The surface that this nanobody covers on its target, an acyl-coenzyme A thioesterase THEM5-like protein from Boreoeutheria, is a largely hydrophobic stretch of β-strands, bordered by a helix and by loops that carry charged side chains.

Target sequence: MERLGFEYVIFHNDSEKKCVCLFQPGPLLEGLPGIIHGGALGTMIDTTFFTTAYNSANAVFTGTMTIKFKSPVTLGTVVWLEAQITGMEGRKVYLSCEAQSSDRTTTFAEASAIFFQMK

Starting nanobody sequence: QVQLQESGGGLVQPGGSLRLSCAASGRTSNIAAGSWFRQAPGKEREFVAVAKWDSGGTFYADSVQGRFTVSRDDAKNTVYLQMNSLKPEDTAVYYCAIQVKVSPYGSTLYWGQGTQVTVSS

This is the structural model for those sequences.
Amino acid sequence: MERLGFEYVIFHNDSEKKCVCLFQPGPLLEGLPGIIHGGALGTMIDTTFFTTAYNSANAVFTGTMTIKFKSPVTLGTVVWLEAQITGMEGRKVYLSCEAQSSDRTTTFAEASAIFFQMK
Amino acid sequence: QVQLQESGGGLVQPGGSLRLSCAASGRTSNIAAGSWFRQAPGKEREFVAVAKWDSGGTFYADSVQGRFTVSRDDAKNTVYLQMNSLKPEDTAVYYCAIQVKVSPYGSTLYWGQGTQVTVSS
């Protein structure tokens, strides 16, 4: 890969039911000049949710996802995405995610999701 | 099942260099990534650098880009962090983290004990 799109790595912590994704957006993800398209961040948020839900709760189907965008993300910067399971009810698995600057001082987005376990 | 041994920390003057090492032992056949994080007193742990085994790709936190280089030695299952042009702001405990794949969609993250890096005159 020429680092033009989605360059990332995801670390899963099974004991905490949590994932951290480190995401460096490439130039193909540009929306406004110098800034990534919100849909690209949304894609990585969803990917981080899925990895958390699948590995910690065997949940594979996205039911809902809500994203609150707080600040724009500059191309080429590294985003810290942190998702965790916040609760379970029947087959529903509730998750939250925060997307931050790599030094953890700026919040780019906050998100929540409901995933469903397979039977 | 994986043990990490970090080394190379210490006291250095601003502008100086240090090289951190993180050797993995145990069940290391499926290492996917080696990475460095750091934590200064009163702050949350932050990302520094990552080296991916599968693609060979590396990327860095903005604050260290151009000054730090992450690398690996596959034969020794060791991850390195070369830190050049060190600044007082780089003072922190540095943690190695090794990602090992355990299934197509699952992995386990192992953390080192940390090594202190202090940059001061």

Residues are numbered sequentially along each chain, without an antibody numbering scheme. All structures and effects described here come from computational prediction of the interface, and none is measured.

In the starting model, binder framework residues F37 and F47 cover target L22 and W80, while binder E44 and R45 engage target R104. From CDR2, V50 rests on target V9, K52 pairs with target E7, and F59 lies across target Y8, L22, Q24 and V78. From CDR3, Q99 and L109 meet target F11, and Y105 reaches Y54 on the target helix. Each candidate is made from, and compared with, the best design so far, called the template.

## Candidate 1: G106R

G106R, in CDR3, is predicted to strengthen binding. The glycine only grazes target N55, whereas the arginine lies against that helix residue and hydrogen bonds to its backbone. A long side chain with hydrogen bond donors plausibly makes use of a polar edge that glycine leaves open. This candidate becomes the template.

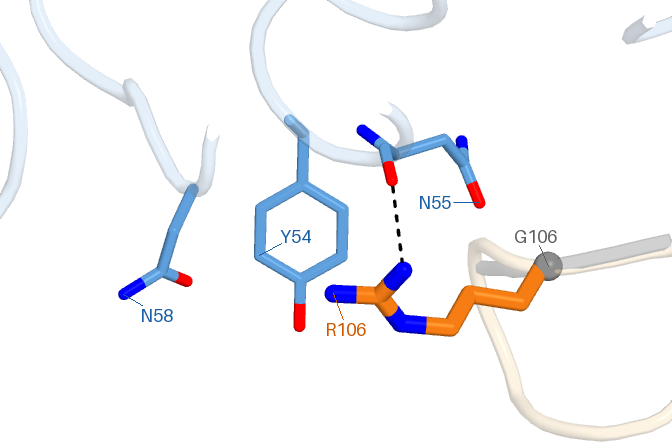
G106R beside target Y54, N55 and N58, with the old side chain in gray, the new one in orange and target residues in blue. The close-ups each come from a single predicted structure, whose polar contacts are dashed; a bond that most other predictions lack is treated as absent in the text.

## Candidate 2: K52W+R106L

K52W+R106L leaves the ranking essentially unchanged. In CDR2, K52 forms a salt bridge with target E7 and a hydrogen bond to the backbone of target Y8; tryptophan trades these for packing across target E7, Y8, L22, Q24 and V78. In CDR3, leucine gives up the hold on target N55 and finds no lasting partner. The added packing may offset the lost polar bonds, but the nanobody also docks differently, so neither edit can be called neutral in itself. The template is kept.

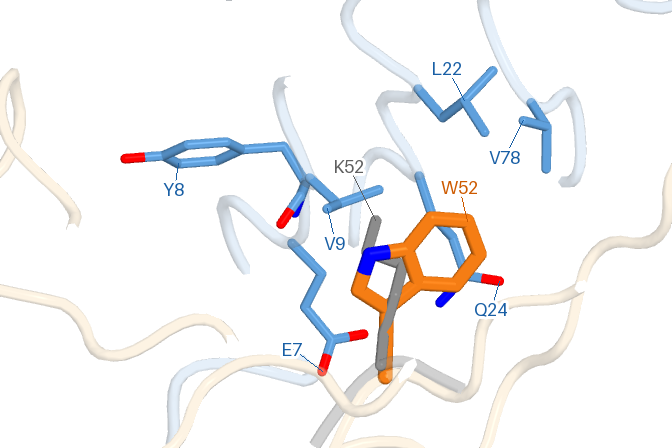
K52W among target E7, Y8, V9, L22, Q24 and V78, with the old binder superimposed on the new pose.

## Candidate 3: V50I+F59W

With V50I+F59W, both in CDR2, the modelled interaction gets weaker. Isoleucine keeps the contact with target V9 and extends to F11. Tryptophan, like the phenylalanine before it, meets target E7, Y8, L22 and Q24, but exchanges V78 for V9. The extra bulk may disturb an already close fit against the strands, although the two edits cannot be separated. Neither is carried forward.

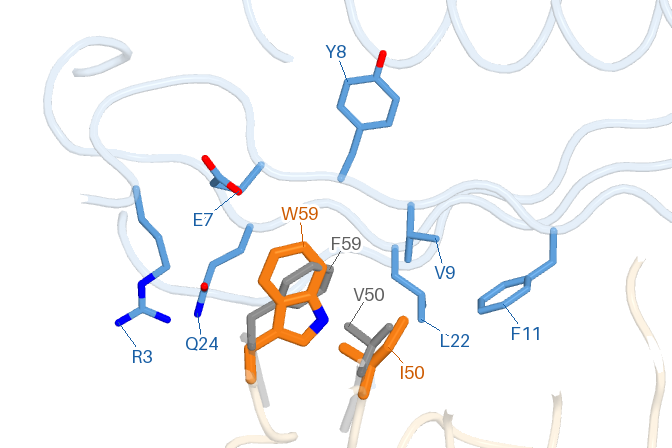
V50I+F59W against target E7, Y8, V9, F11, L22 and Q24.

## Candidate 4: K52S+Y105W

K52S+Y105W ranks far lower than the template and is set aside. Before the edits, binder K52 bonds to target E7 and Y8, while binder Y105 lies against target F50 and Y54 and makes a backbone hydrogen bond to N55. Afterwards the nanobody cannot be placed reliably, so there are no new contacts to read. Serine is short and uncharged, and tryptophan may be too broad for the helix site; either could be responsible.

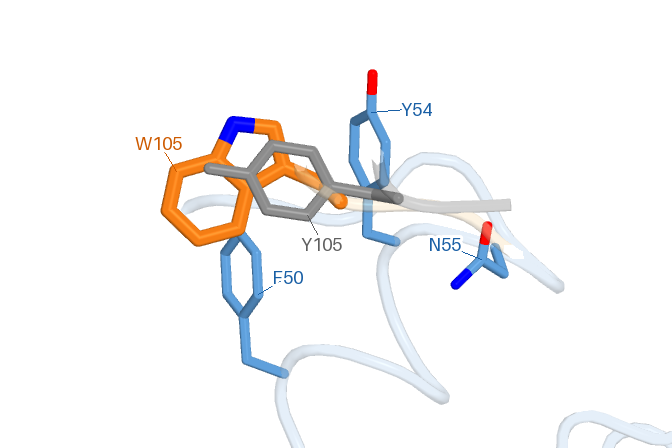
Y105W near target F50, Y54 and N55.

## Candidate 5: S35R

The CDR1 edit S35R is computed to be strongly unfavorable. The serine only brushes target F11, and with arginine in its place the model gives no dependable complex. The likely reason is that a long, charged side chain finds neither room nor a compensating charge over the hydrophobic strands. The template keeps S35.

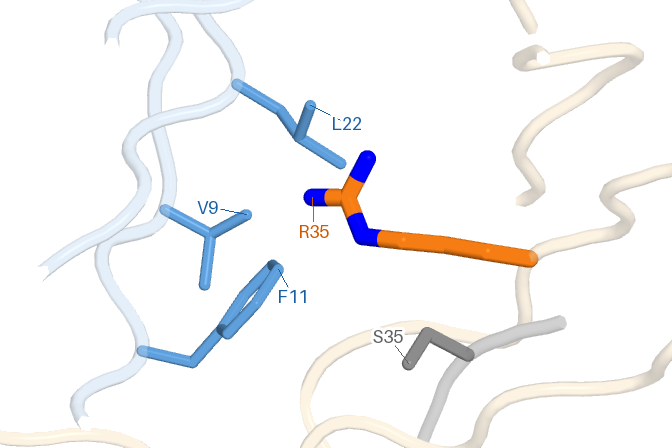
S35R with target V9, F11 and L22.

## Candidate 6: G57R+T108Y

G57R+T108Y ranks higher and becomes the template. In CDR2, G57 makes only glancing contact with target R3 and E7. Arginine lies along target E2, R3 and E7 and forms a salt bridge with E7, at the price of approaching the positive charge of R3. In CDR3, T108 has no stable partner, and tyrosine just reaches target H12 and D14, while neighboring binder S107 gains a backbone hydrogen bond to H12. The salt bridge is an appealing explanation, but the change in CDR3 may also contribute.

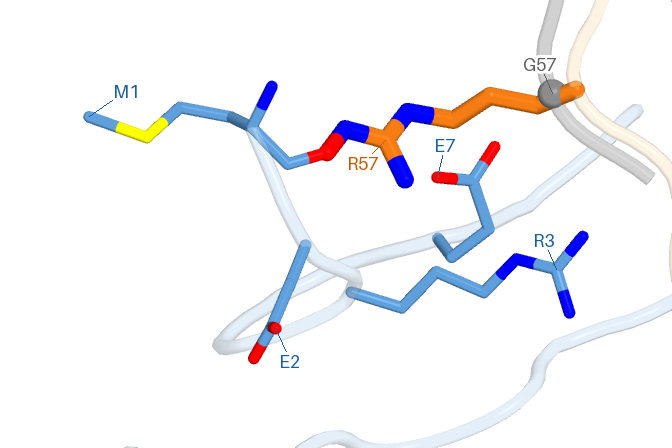
G57R beside target M1, E2, R3 and E7.

## Candidate 7: S107I

S107I, in CDR3, is predicted to weaken binding greatly. Serine hydrogen bonds to target H12 through both its backbone and its side chain. Isoleucine keeps the backbone bond, adds one to target N55 and presses against target I10 and H12. Nearby, binder R106 and L109 gain contacts with target Y54 and H12, respectively. Farther away, however, binder R45, E46 and R57 lose their respective contacts with target R104, D103 and E2. The branched side chain seems to gain local packing by shifting the rest of the nanobody, and the edit is dropped.

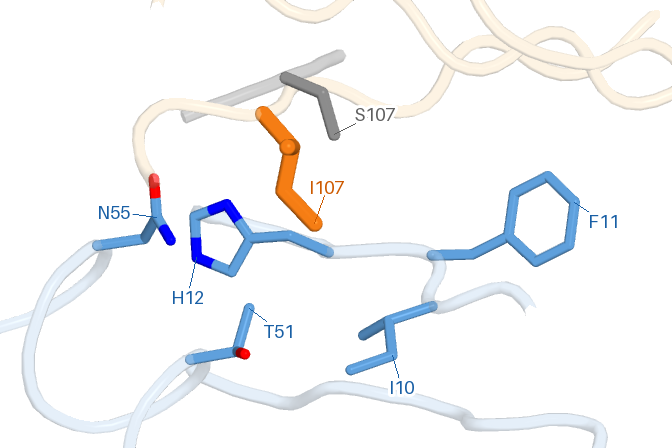
S107I among target I10, F11, H12, T51 and N55.

## Candidate 8: K52L+R106G

The modelled interaction gets much weaker with K52L+R106G, and the template stands. Leucine cannot reproduce the lysine's bonds to target E7 and Y8, and glycine removes the side chain that rests on target N55. No trustworthy docking remains, perhaps because the nanobody loses support at the strands and the helix together.

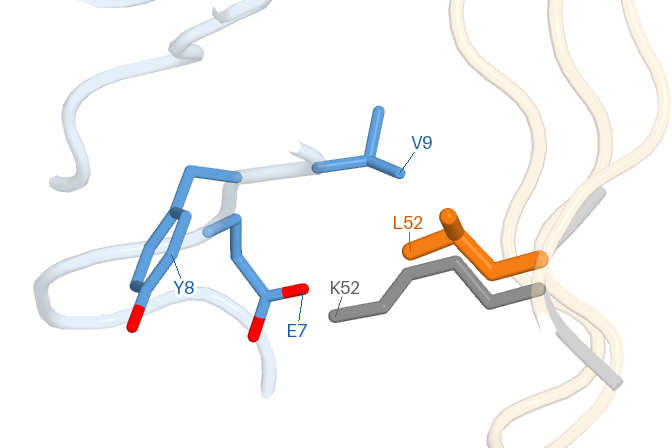
K52L next to target E7, Y8 and V9.

## Candidate 9: R57W+L109V

R57W+L109V ranks much lower. Tryptophan still lies against target R3 and E7 and adds a hydrogen bond to target Q24, but the arginine's salt bridge to E7 and contact with E2 disappear. In CDR3, valine touches target F11 as leucine does, though with a shorter reach. The loss of charge, a looser hydrophobic fit or both could explain the fall, and neither edit is retained.

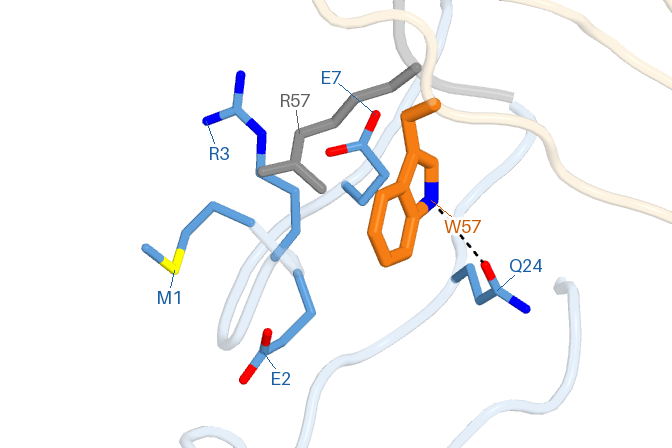
R57W with target M1, E2, R3, E7 and Q24.

## Candidate 10: L109F

L109F is computed to be unfavorable. Leucine contacts target F11, and the larger ring spreads over target I10, F11 and H12. Binder S35 gains packing against F11, but binder Q99 loses its own, and binder S107 loses its backbone hydrogen bond to H12. The ring appears to displace its CDR3 neighbors, so wider coverage brings no benefit. Leucine stays in the template.

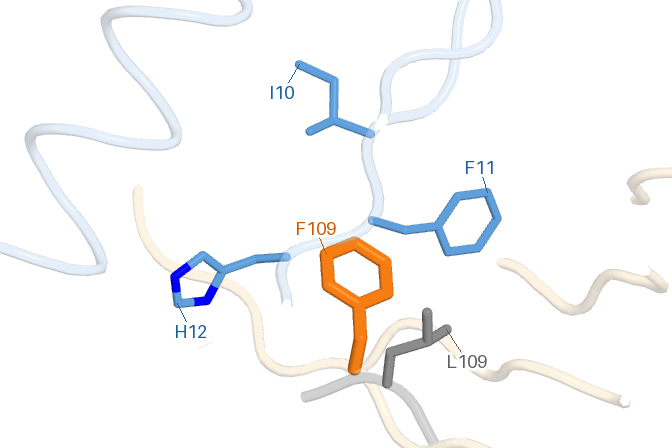
L109F against target I10, F11 and H12.

## Candidate 11: F59H+Y105G

F59H+Y105G is predicted to weaken binding severely and is discarded. In the template, F59 covers target E7, Y8, L22, Q24 and V78, and Y105 meets target F50 and Y54. The edited nanobody has no well-defined position on the target. Histidine brings polarity to a largely hydrophobic patch and glycine removes a ring altogether, so both are plausible causes.

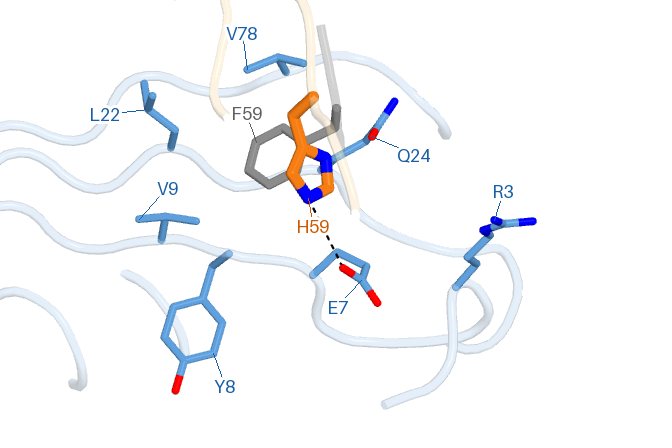
F59H among target E7, Y8, V9, L22, Q24 and V78.

## Candidate 12: Y105F

Y105F ranks about level with the template, which keeps its tyrosine. Phenylalanine sits against target F50 and Y54 just as tyrosine does. Because only the hydroxyl is removed, the comparison suggests that the ring supplies what this aromatic part of the helix needs.

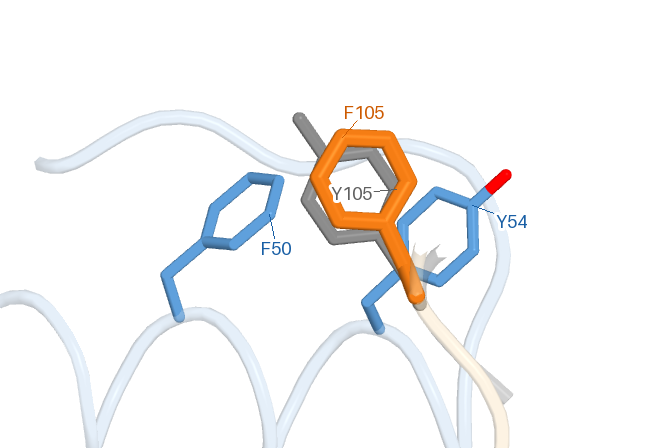
Y105F beside target F50 and Y54.

## Candidate 13: F59Y

F59Y is computed to be highly unfavorable and is not adopted. Phenylalanine fits among target E7, Y8, L22, Q24 and V78, yet with tyrosine the model finds no convincing arrangement of the complex. The added hydroxyl probably clashes or is buried without a partner. A group that makes little difference at binder position 105 thus matters greatly at position 59.

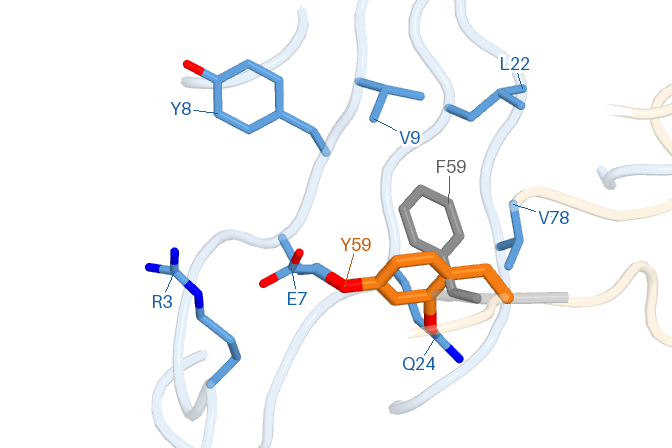
F59Y among target E7, Y8, V9, L22, Q24 and V78.

## Candidate 14: R57G+R106G

R57G+R106G, which restores two starting glycines, makes the modelled interaction much weaker. Binder position 57 loses its hold on target E2, R3 and E7, including the salt bridge. Position 106 exchanges packing against target N55 for a backbone hydrogen bond to it. Binder Y108 is still present and evidently cannot sustain the template's rank by itself. Both arginines are kept, although their separate shares in this result are unknown.

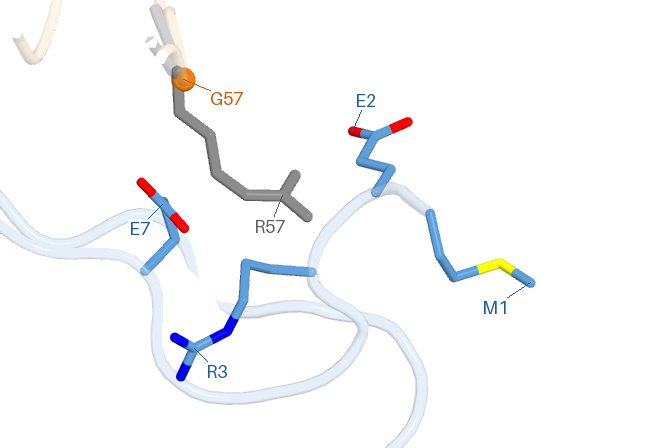
R57G near target M1, E2, R3 and E7.

## Candidate 15: S107G

With S107G, the modelled interaction gets stronger. The serine's hydrogen bonds to target H12 give way to light contact with target H12, D14 and N55. Binder R57 loses contact with target E2, and binder Q99 loses its bond to the backbone of target I10, while framework F47 gains a backbone-to-backbone hydrogen bond with target S102. The local contacts do not explain the gain; a smaller, more flexible residue in CDR3 may let the framework settle more closely. This candidate becomes the template.

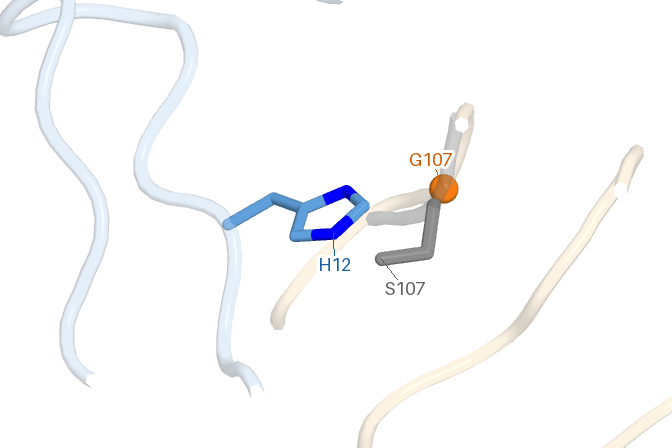
S107G beside target H12.

## Candidate 16: T58L+G107A

T58L+G107A ranks far lower, leaving the template as it is. In CDR2, T58 makes a backbone hydrogen bond to target R3, whereas leucine has no persistent contact. Alanine at 107 still skims target H12 and N55, but no longer D14. Binder Q99 recovers its bond to target I10, while binder F47 parts from target S102 and binder F37 from target L22. Even a methyl group at 107 may undo the closer seating of the framework, but T58L could equally be responsible.

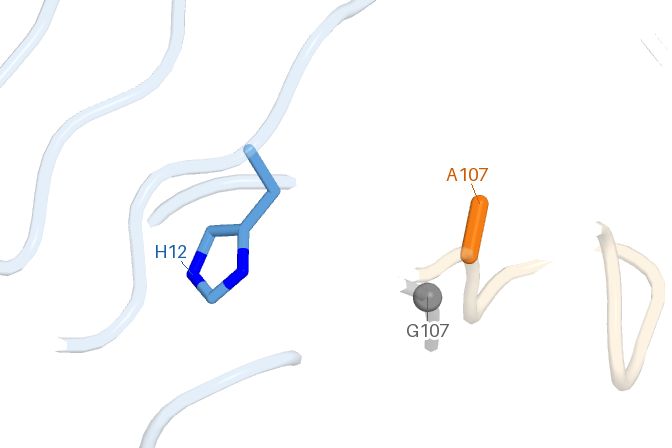
G107A next to target H12.

## Candidate 17: A33T+Y105R

A33T+Y105R is predicted to weaken binding and is not carried forward. In CDR1, threonine remains as marginal to target V9 and F11 as alanine is. Arginine at 105 lies against target Y54 and hydrogen bonds to it, but lacks the tyrosine's contact with target F50. Again binder Q99 regains its bond to target I10 as binder F47 loses target S102. The missing ring is a reasonable suspect, though an effect of A33T is not excluded.

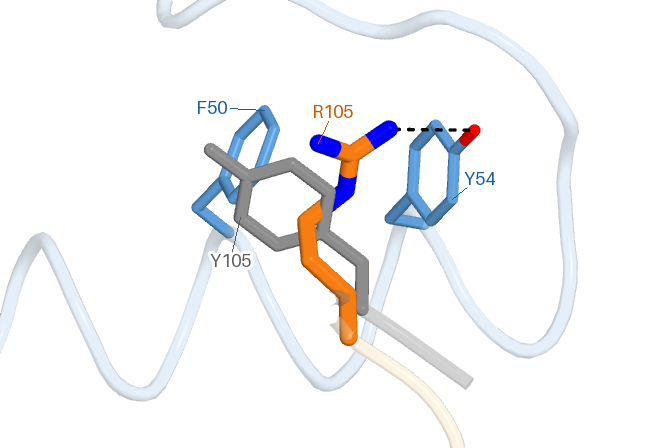
Y105R with target F50 and Y54.

## The resulting design and its interface

The best design is candidate 15, which carries G57R+G106R+S107G+T108Y. It ranks far higher than the starting nanobody, and its interface is predicted with confidence.

Final nanobody sequence: QVQLQESGGGLVQPGGSLRLSCAASGRTSNIAAGSWFRQAPGKEREFVAVAKWDSGRTFYADSVQGRFTVSRDDAKNTVYLQMNSLKPEDTAVYYCAIQVKVSPYRGYLYWGQGTQVTVSS

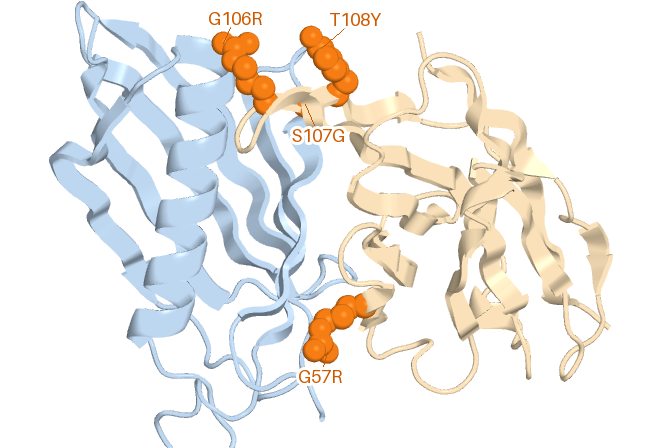
The whole final complex, with the target in pale blue, the binder in pale orange and the side chains that differ from the start as orange spheres.

The predictions favor a closely fitted hydrophobic center. Binder F37 and F47, which are never edited, cover target L22 and W80, while V50 meets target V9, L109 meets target F11, and F59 spans the patch around target Y8, L22 and V78. Phenylalanine is preferred at 59, leucine at 109 and a small residue at 35. At the target helix, an aromatic ring at binder position 105 suits F50 and Y54, with tyrosine and phenylalanine serving about equally.

Around this center, the predictions favor long, basic side chains: K52 and R57 both pair with target E7, and R106 reaches the polar edge by the helix, where it hydrogen bonds to target N58 in the final model. Glycine is the best residue tried at 107, possibly because it lets the framework meet the target loop from S102 to R104. The edits to avoid, on the computed evidence, are a hydroxyl on the ring at 59, a large charged residue at 35, a bulky branched one at 107 and an aromatic one at 109, even where they add contacts locally.